# Mutations of a minibinder against ribosomal protein bL9

The target was large ribosomal subunit protein bL9 from Candidatus Giovannonibacteria.

Target sequence: MCLRPISNGMKVILTKDVAKLGNAGEIKNVADGYARNFLLRLKFAELATPSKIAEAEKRAESREKDHARFKEKSGDELKKLAEEKIIFKRKANEKGHLYDGVGENEIISQLNQKGFNAITADWIELEKPIKEIGEFEVKIKTPSGEEGSLKIEVSPAK

Starting binder sequence: SMSLEEKAIALAEYMKENVEFDDPLEKGEKFMERFNELVDGKGDEMSDDDLMRFMEIFLRYLQ

The two are predicted to dock like this:
Amino acid sequence: MCLRPISNGMKVILTKDVAKLGNAGEIKNVADGYARNFLLRLKFAELATPSKIAEAEKRAESREKDHARFKEKSGDELKKLAEEKIIFKRKANEKGHLYDGVGENEIISQLNQKGFNAITADWIELEKPIKEIGEFEVKIKTPSGEEGSLKIEVSPAK
Amino acid sequence: SMSLEEKAIALAEYMKENVEFDDPLEKGEKFMERFNELVDGKGDEMSDDDLMRFMEIFLRYLQ
Repeated sequence: MCLRPISNGMKVILTKDVAKLGNAGEIKNVADGYARNFLLRLKFAELATPSKIAEAEKRAESREKDHARFKEKSGDELKKLAEEKIIFKRKANEKGHLYDGVGENEIISQLNQKGFNAITADWIELEKPIKEIGEFEVKIKTPSGEEGSLKIEVSPAK
Repeated sequence: SMSLEEKAIALAEYMKENVEFDDPLEKGEKFMERFNELVDGKGDEMSDDDLMRFMEIFLRYLQ
């Protein structure tokens, strides 16, 4: 069994972005020698006082709570979305082709009007605007990997 | 015979190839071990300006 040097971590707050370690403002527990001889000495970091740690943890906790609330709301809306059908009325030619297509922004506008406010246009998987009368199913995928689908009906306007 | 720049580049390449964990404690330990090898334990004799230049080169090549 090799004896490892006794190396107590030191908590520091980065004052600059440090490649492969972290971004400015993050608290990191780093090796004492690295902290003392480089990070602190060269002012890439400063000691994390109990007050600064508490402030940083409070901000991180607040962001995490906000993120968790949004994620929960988004998940609930995706589940409800499977029971919805969004109807667009558009002018079409004699063959059923739309003059103005239905894209992600139009879909989100209708979802917002129906009270779905935790879904963003970037999550809608639509390769090209819908340009025909008919019924369509569009997938929605969140950055966290949650998936949903949306039924869309495009009807001719009078 | 290695210059300060060459030592900083060598350390950056070592860290890229040999340190895969997101554990800052282990990263710092391996950094200090290799750094001391490259400078033959003479890090205490280096000025702040030399250390800053070394760190700047190291970080540039670490990316």

All structures and outcomes reported here were computed with a structural model and have not been verified by experiment.

1. The first mutant combined E20N, E29D and I57V. Binder Glu29 in helix 2 only grazed target Ala31, while loop residue Glu20 and helix 3 residue Ile57 had no stable target contacts. Predicted binding was improved, and this mutant became the running best. Asp29 formed a salt bridge with target Arg4 and a hydrogen bond to Ser7. Binder Phe21 gained packing on target Lys20, and binder Pro24 lost it on target Leu21. The shorter acid may have helped, but its effect was not isolated.

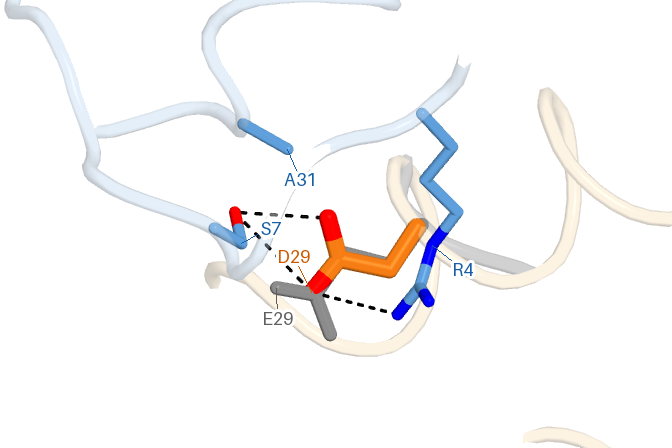
E29D is shown with target Arg4, Ser7 and Ala31, with the old side chain gray, the new one orange and target residues blue. Dashes in these pictures mark polar contacts in a single prediction; some don't hold up in repeat predictions, and the text doesn't count them.

2. L51F replaced a helix 3 leucine that packed against target Phe38, Arg41 and Leu42. The mutation was predicted to impair binding severely. The model could no longer place the binder reliably, perhaps because the larger, rigid ring fitted this site less readily than leucine.

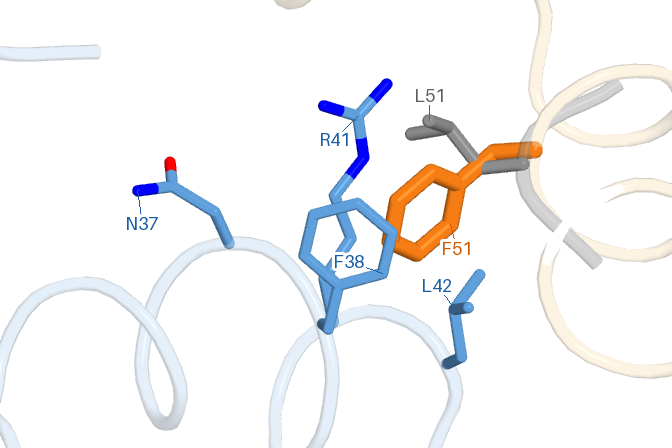
L51F is overlaid on the earlier design's pose, beside target Asn37, Phe38, Arg41 and Leu42.

3. D29Q, F31V and F35V all altered helix 2. Binder Asp29 had bonded to target Arg4 and Ser7, Phe31 had lain against target Tyr34 and Phe38, and Phe35 against Phe38. This mutant was far inferior by the score. Its binding position was uncertain. Valines would probably cover the target's aromatic rings poorly, although the loss of the acid may also have contributed.

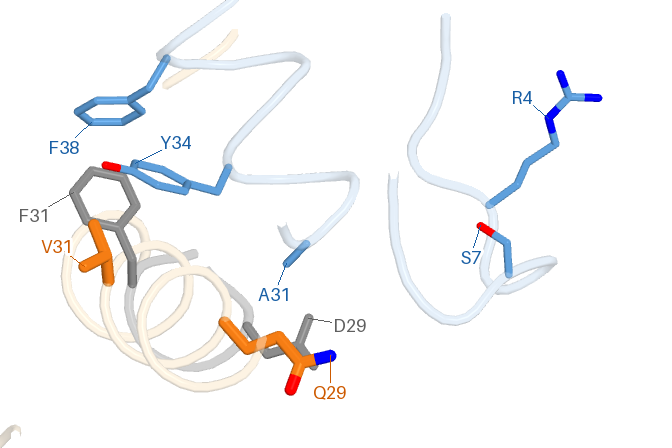
D29Q and F31V are shown with target Arg4, Ser7, Ala31, Tyr34 and Phe38.

4. F21D, M32D and M52H were tested together. In the running best, Phe21 rested on target Lys20, Met32 on target Gly33, Tyr34, Asn37 and Phe38, and Met52 on target Leu42 and Phe44. By the model, the mutant was much less likely to bind. No dependable complex emerged. Burying charged or polar groups in place of the methionines would be costly, a plausible but untested explanation.

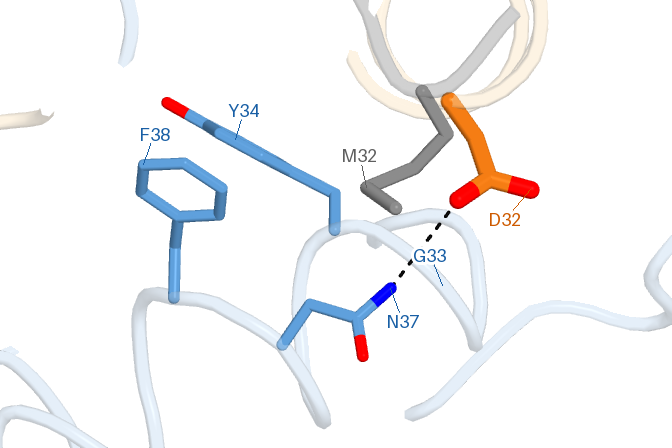
M32D is shown with target Gly33, Tyr34, Asn37 and Phe38.

5. P24L, L25M and F35L changed helix 2, where binder Pro24 skimmed target Asn29, Val30 and Ala31, Leu25 packed on Val30, and Phe35 met target Phe38. Predicted binding was greatly reduced. The model did not settle on an arrangement, so contacts could not explain the loss. All the replacements were nonpolar, suggesting that shape or backbone geometry mattered as well as hydrophobicity.

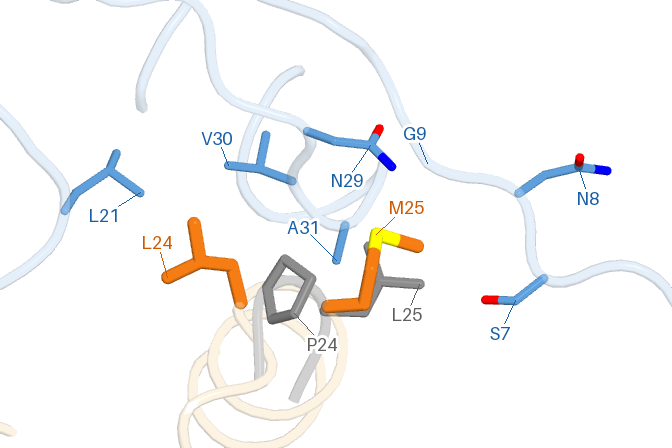
L25M and P24L are shown with target Ser7 to Gly9, Leu21 and Asn29 to Ala31.

6. D48S replaced the helix 3 aspartate that formed a salt bridge with target Arg41. This mutation alone was predicted to impair binding heavily. The binder's placement became unreliable. Serine cannot balance arginine's positive charge, so the ion pair probably helped anchor this end of the helix.

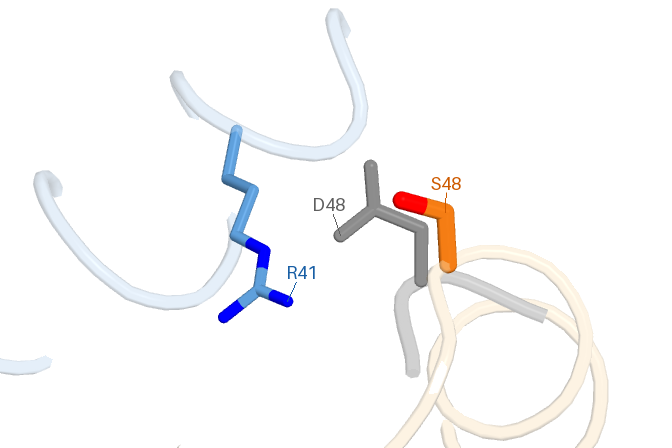
D48S is shown with target Arg41.

7. L62W enlarged a residue at the end of helix 3 that packed on target Ala19 and Lys20. The mutant was inferior by the score. Trp62 kept Lys20 but lost Ala19, and binder Phe21 lost its own contact with Lys20. Binder Leu25 and Phe54 gained packing on target Asn29 and Phe38, respectively. The bulky indole apparently suited this target loop less well than leucine.

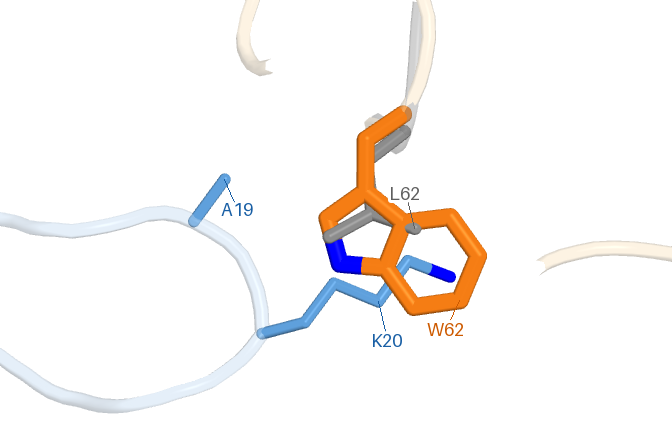
L62W is shown with target Ala19 and Lys20.

8. K27Y replaced a helix 2 lysine that hydrogen-bonded to the backbone of target Lys20. Predicted binding was improved, making this mutant the running best. Tyr27 hydrogen-bonded to the backbone of target Ala19 and packed against Lys20, Leu21 and Tyr34. Binder Pro24 regained target Leu21 and binder Leu25 gained target Asn29, while Asp29 lost its bond to target Ser7. Tyrosine probably suited the site because its ring covered nonpolar surface while its hydroxyl could still reach the backbone.

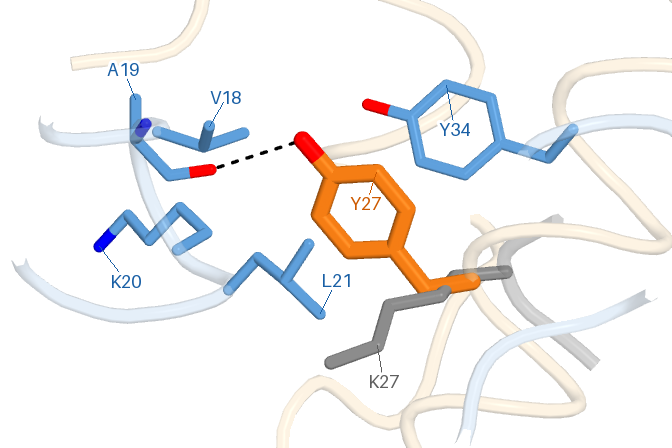
K27Y is shown with target Val18 to Leu21 and Tyr34.

9. Q63W changed the binder's last residue, which only brushed target Ala19. The model rated this mutant less likely to bind than the running best. Trp63 made just glancing contact with Ala19 and Lys20, so the large ring found little to pack against. The contacts did not otherwise explain the decline.

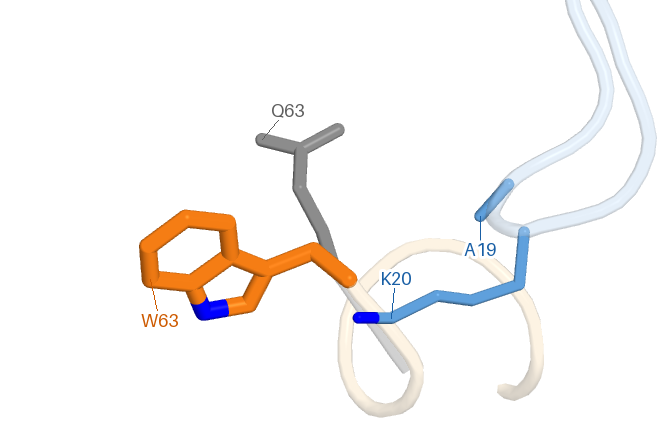
Q63W is shown with target Ala19 and Lys20.

10. Y27F was combined with D29E and K42D. Binder Tyr27 had engaged target Ala19, Lys20, Leu21 and Tyr34, Asp29 by now only grazed target Ala31, and binder loop residue Lys42 had no lasting contact. Predicted binding was reduced. Phe27 retained only Tyr34, Glu29 lightly touched target Asn8 and Ala31, and Asp42 stayed clear. The missing hydroxyl was the likeliest cause, though it was not tested alone.

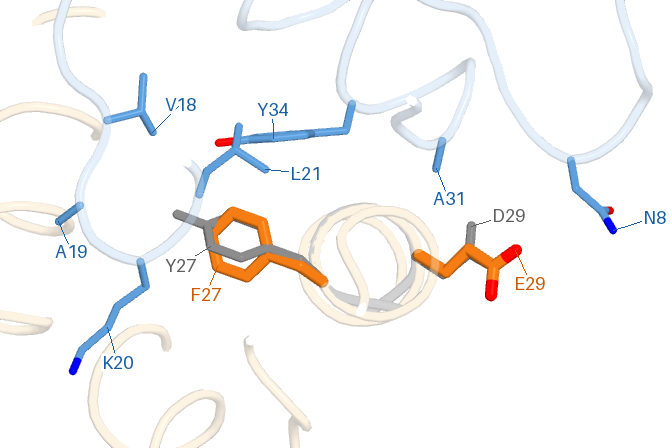
Y27F and D29E are shown with target Asn8, Val18 to Leu21, Ala31 and Tyr34.

11. F31K, L51F and L62F altered binder residues that had packed, respectively, on target Tyr34 and Phe38, on Phe38, Arg41 and Leu42, and on Ala19 and Lys20. By the score, the combination was far inferior. No trustworthy binding position was found. L51F had been unfavorable alone in mutant 2, and a charged lysine on the aromatic patch may have added to the loss.

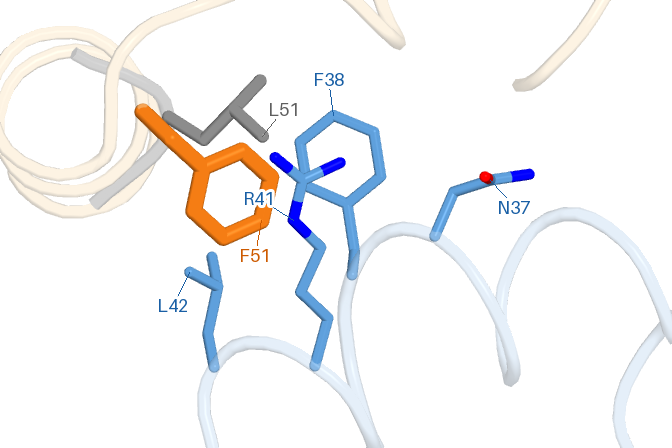
L51F is superimposed on the earlier design's pose, with target Asn37, Phe38, Arg41 and Leu42.

12. G28F added a side chain in helix 2 where glycine had lain close to target Ala31 and Tyr34 with little contact. It was predicted to impair binding. Phe28 packed on target Leu21, Val30, Ala31 and Tyr34, and binder Tyr27 gained a hydrogen bond to Tyr34. However, binder Pro24 lost target Leu21, and binder Leu25 lost target Asn29 and Val30. The ring seemed to win its contacts by displacing its neighbors.

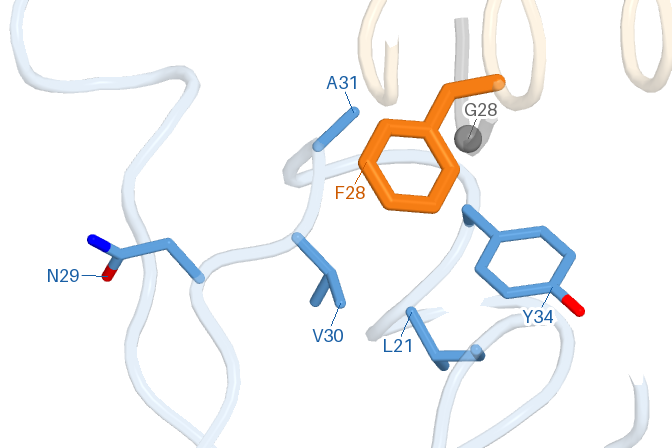
G28F is shown with target Leu21, Asn29 to Ala31 and Tyr34.

13. The next mutant carried L25F, Y27F and Q63M. Binder Leu25 had packed on target Asn29 and Val30, Tyr27 had linked the target's Ala19 to Leu21 loop with Tyr34, and Gln63 had grazed Ala19. Predicted binding was sharply reduced. Phe25 extended its packing to target Asn8 and Gly9, and Met63 packed on Ala19, but Phe27 kept only Tyr34 and binder Pro24 lost target Leu21. The peripheral gains apparently could not offset the weaker hold on the loop.

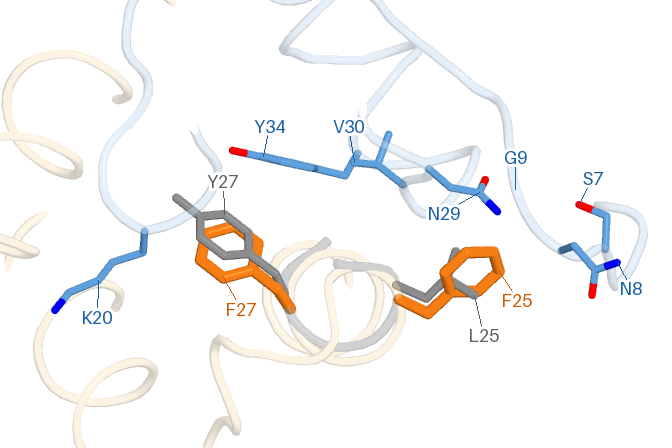
L25F and Y27F are shown with target Ser7 to Gly9, Lys20, Asn29, Val30 and Tyr34.

14. F21D, M32T and M52V changed the binder residues resting, respectively, on target Lys20, on Gly33, Tyr34, Asn37 and Phe38, and on Leu42 and Phe44. The mutant was much less likely to bind, by the model. Asp21 added a salt bridge with Lys20, but Thr32 hardly reached the target helix and Val52 lost Phe44. Binder Tyr27, Leu51 and Met55 also lost target Leu21, Phe38 and Tyr34, respectively. The short, branched side chains probably lacked methionine's reach.

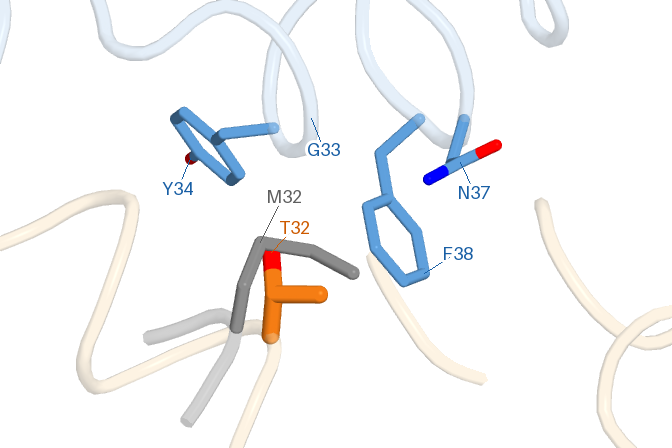
M32T is shown with target Gly33, Tyr34, Asn37 and Phe38.

15. P24E and L25E were combined with L51F. Binder Pro24 had packed on target Leu21, Leu25 on Asn29 and Val30, and Leu51 on Phe38, Arg41 and Leu42. The result was inferior by the score. Glu24 formed a salt bridge with target Lys28, both glutamates hydrogen-bonded to Asn29, and binder Phe54 gained target Phe38. Phe51 kept the leucine's partners, so the ring could be accommodated in this setting. Its poorer fit or the lost helix 2 packing may have outweighed the new polar bonds.

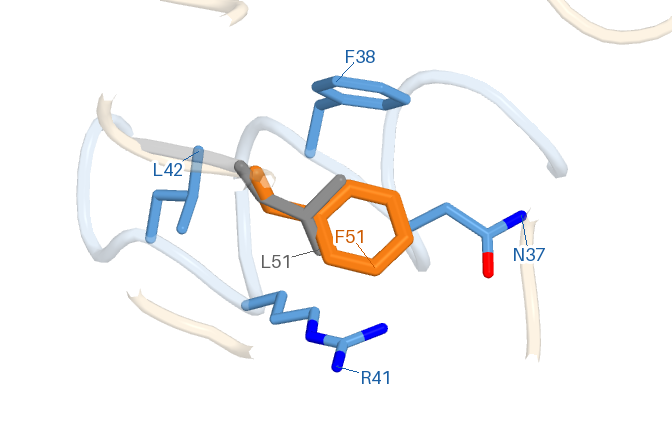
L51F is shown with target Asn37, Phe38, Arg41 and Leu42.

16. Y27L, M55I and Q63I were introduced together. Binder Tyr27 had held the target's Ala19 to Leu21 loop and Tyr34, Met55 in helix 3 had packed on Tyr34, Leu42 and Phe44, and Gln63 had brushed Ala19. The mutations were predicted to impair binding greatly. Leu27 kept only Tyr34, Ile55 exchanged Tyr34 for target Phe38, and Ile63 packed on Ala19. Binder Leu59 lost target Val18, Ala19 and Phe44, suggesting that helix 3 had shifted while helix 2 released the loop.

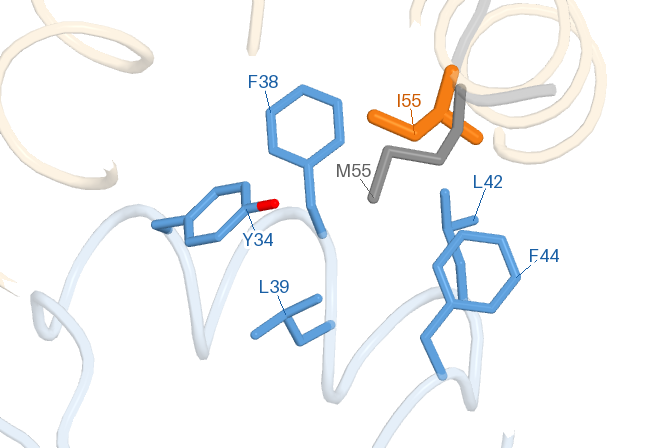
M55I is shown with target Tyr34, Phe38, Leu39, Leu42 and Phe44.

17. L25F, Y27F and F31I altered helix 2. Binder Leu25 had contacted target Asn29 and Val30, Tyr27 the Ala19 to Leu21 loop and Tyr34, and Phe31 both Tyr34 and Phe38. Predicted binding was reduced by a large margin. Phe25 added target Asn8, Gly9 and Ala31, and binder Phe54 gained target Phe38. However, Phe27 lacked the backbone hydrogen bond, both it and binder Pro24 lost target Leu21, and Ile31 lost Phe38. As in mutant 13, wider contact at the edge did not seem to repay central losses.

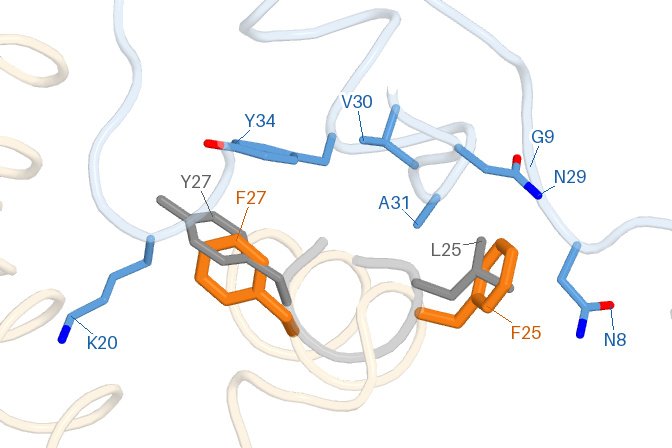
L25F and Y27F are shown with target Asn8, Gly9, Lys20, Asn29 to Ala31 and Tyr34.

18. L25N, D29S and F54L changed binder Leu25, which packed on target Asn29 and Val30, and Asp29 and Phe54, which only skimmed target Ala31 and Phe38, respectively. Predicted binding was essentially unchanged, and the running best was retained. Asn25 hydrogen-bonded to the backbone of target Asn8, perhaps compensating for the lost packing, while Ser29 and Leu54 remained marginal.

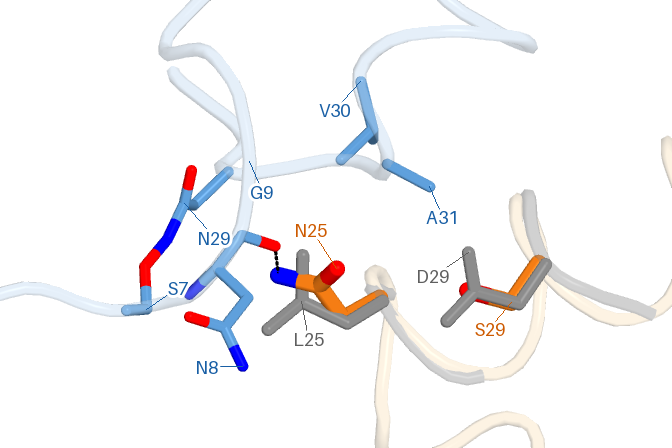
L25N and D29S are shown with target Ser7 to Gly9 and Asn29 to Ala31.

The best design overall was mutant 8, which carried E20N, K27Y, E29D and I57V. It was far superior to the starting binder by the score, and its interface was modelled with confidence.

Final binder sequence: SMSLEEKAIALAEYMKENVNFDDPLEYGDKFMERFNELVDGKGDEMSDDDLMRFMEVFLRYLQ

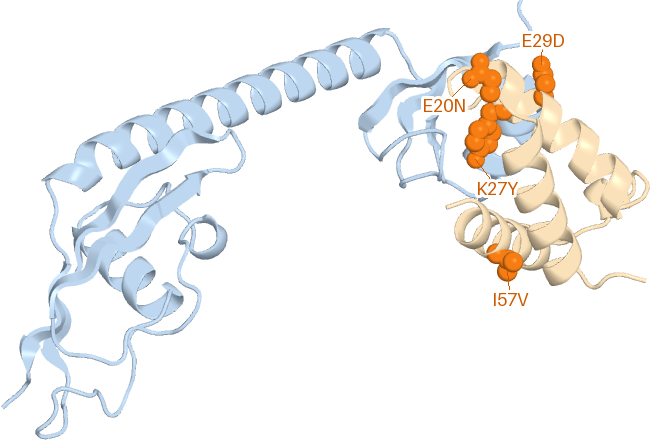
The whole final complex is shown with the target pale blue, the binder pale orange and side chains that differ from the start as orange spheres.

The predictions favored a binder that covered target Tyr34, Phe38, Leu42 and Phe44 with well-fitted nonpolar side chains: aromatic rings at binder positions 31 and 35, long, flexible methionines at 32, 52 and 55, and leucines at 51 and 59. Most of these preferences were inferred from combined mutations or contacts alone. Single mutations supported Leu51, an acid at 48 to pair with target Arg41, Leu62 against target Ala19 and Lys20, and Tyr27 to pack on that loop and bond to its backbone. Binder positions 25, 29 and 54 appeared more tolerant.

The predictions argued against shortening or charging the central nonpolar side chains, removing the acid at 48 or the hydroxyl at 27, and placing large rings at 28, 51, 62 or 63. Extra contacts at the edge were not favored when they came with losses at the center.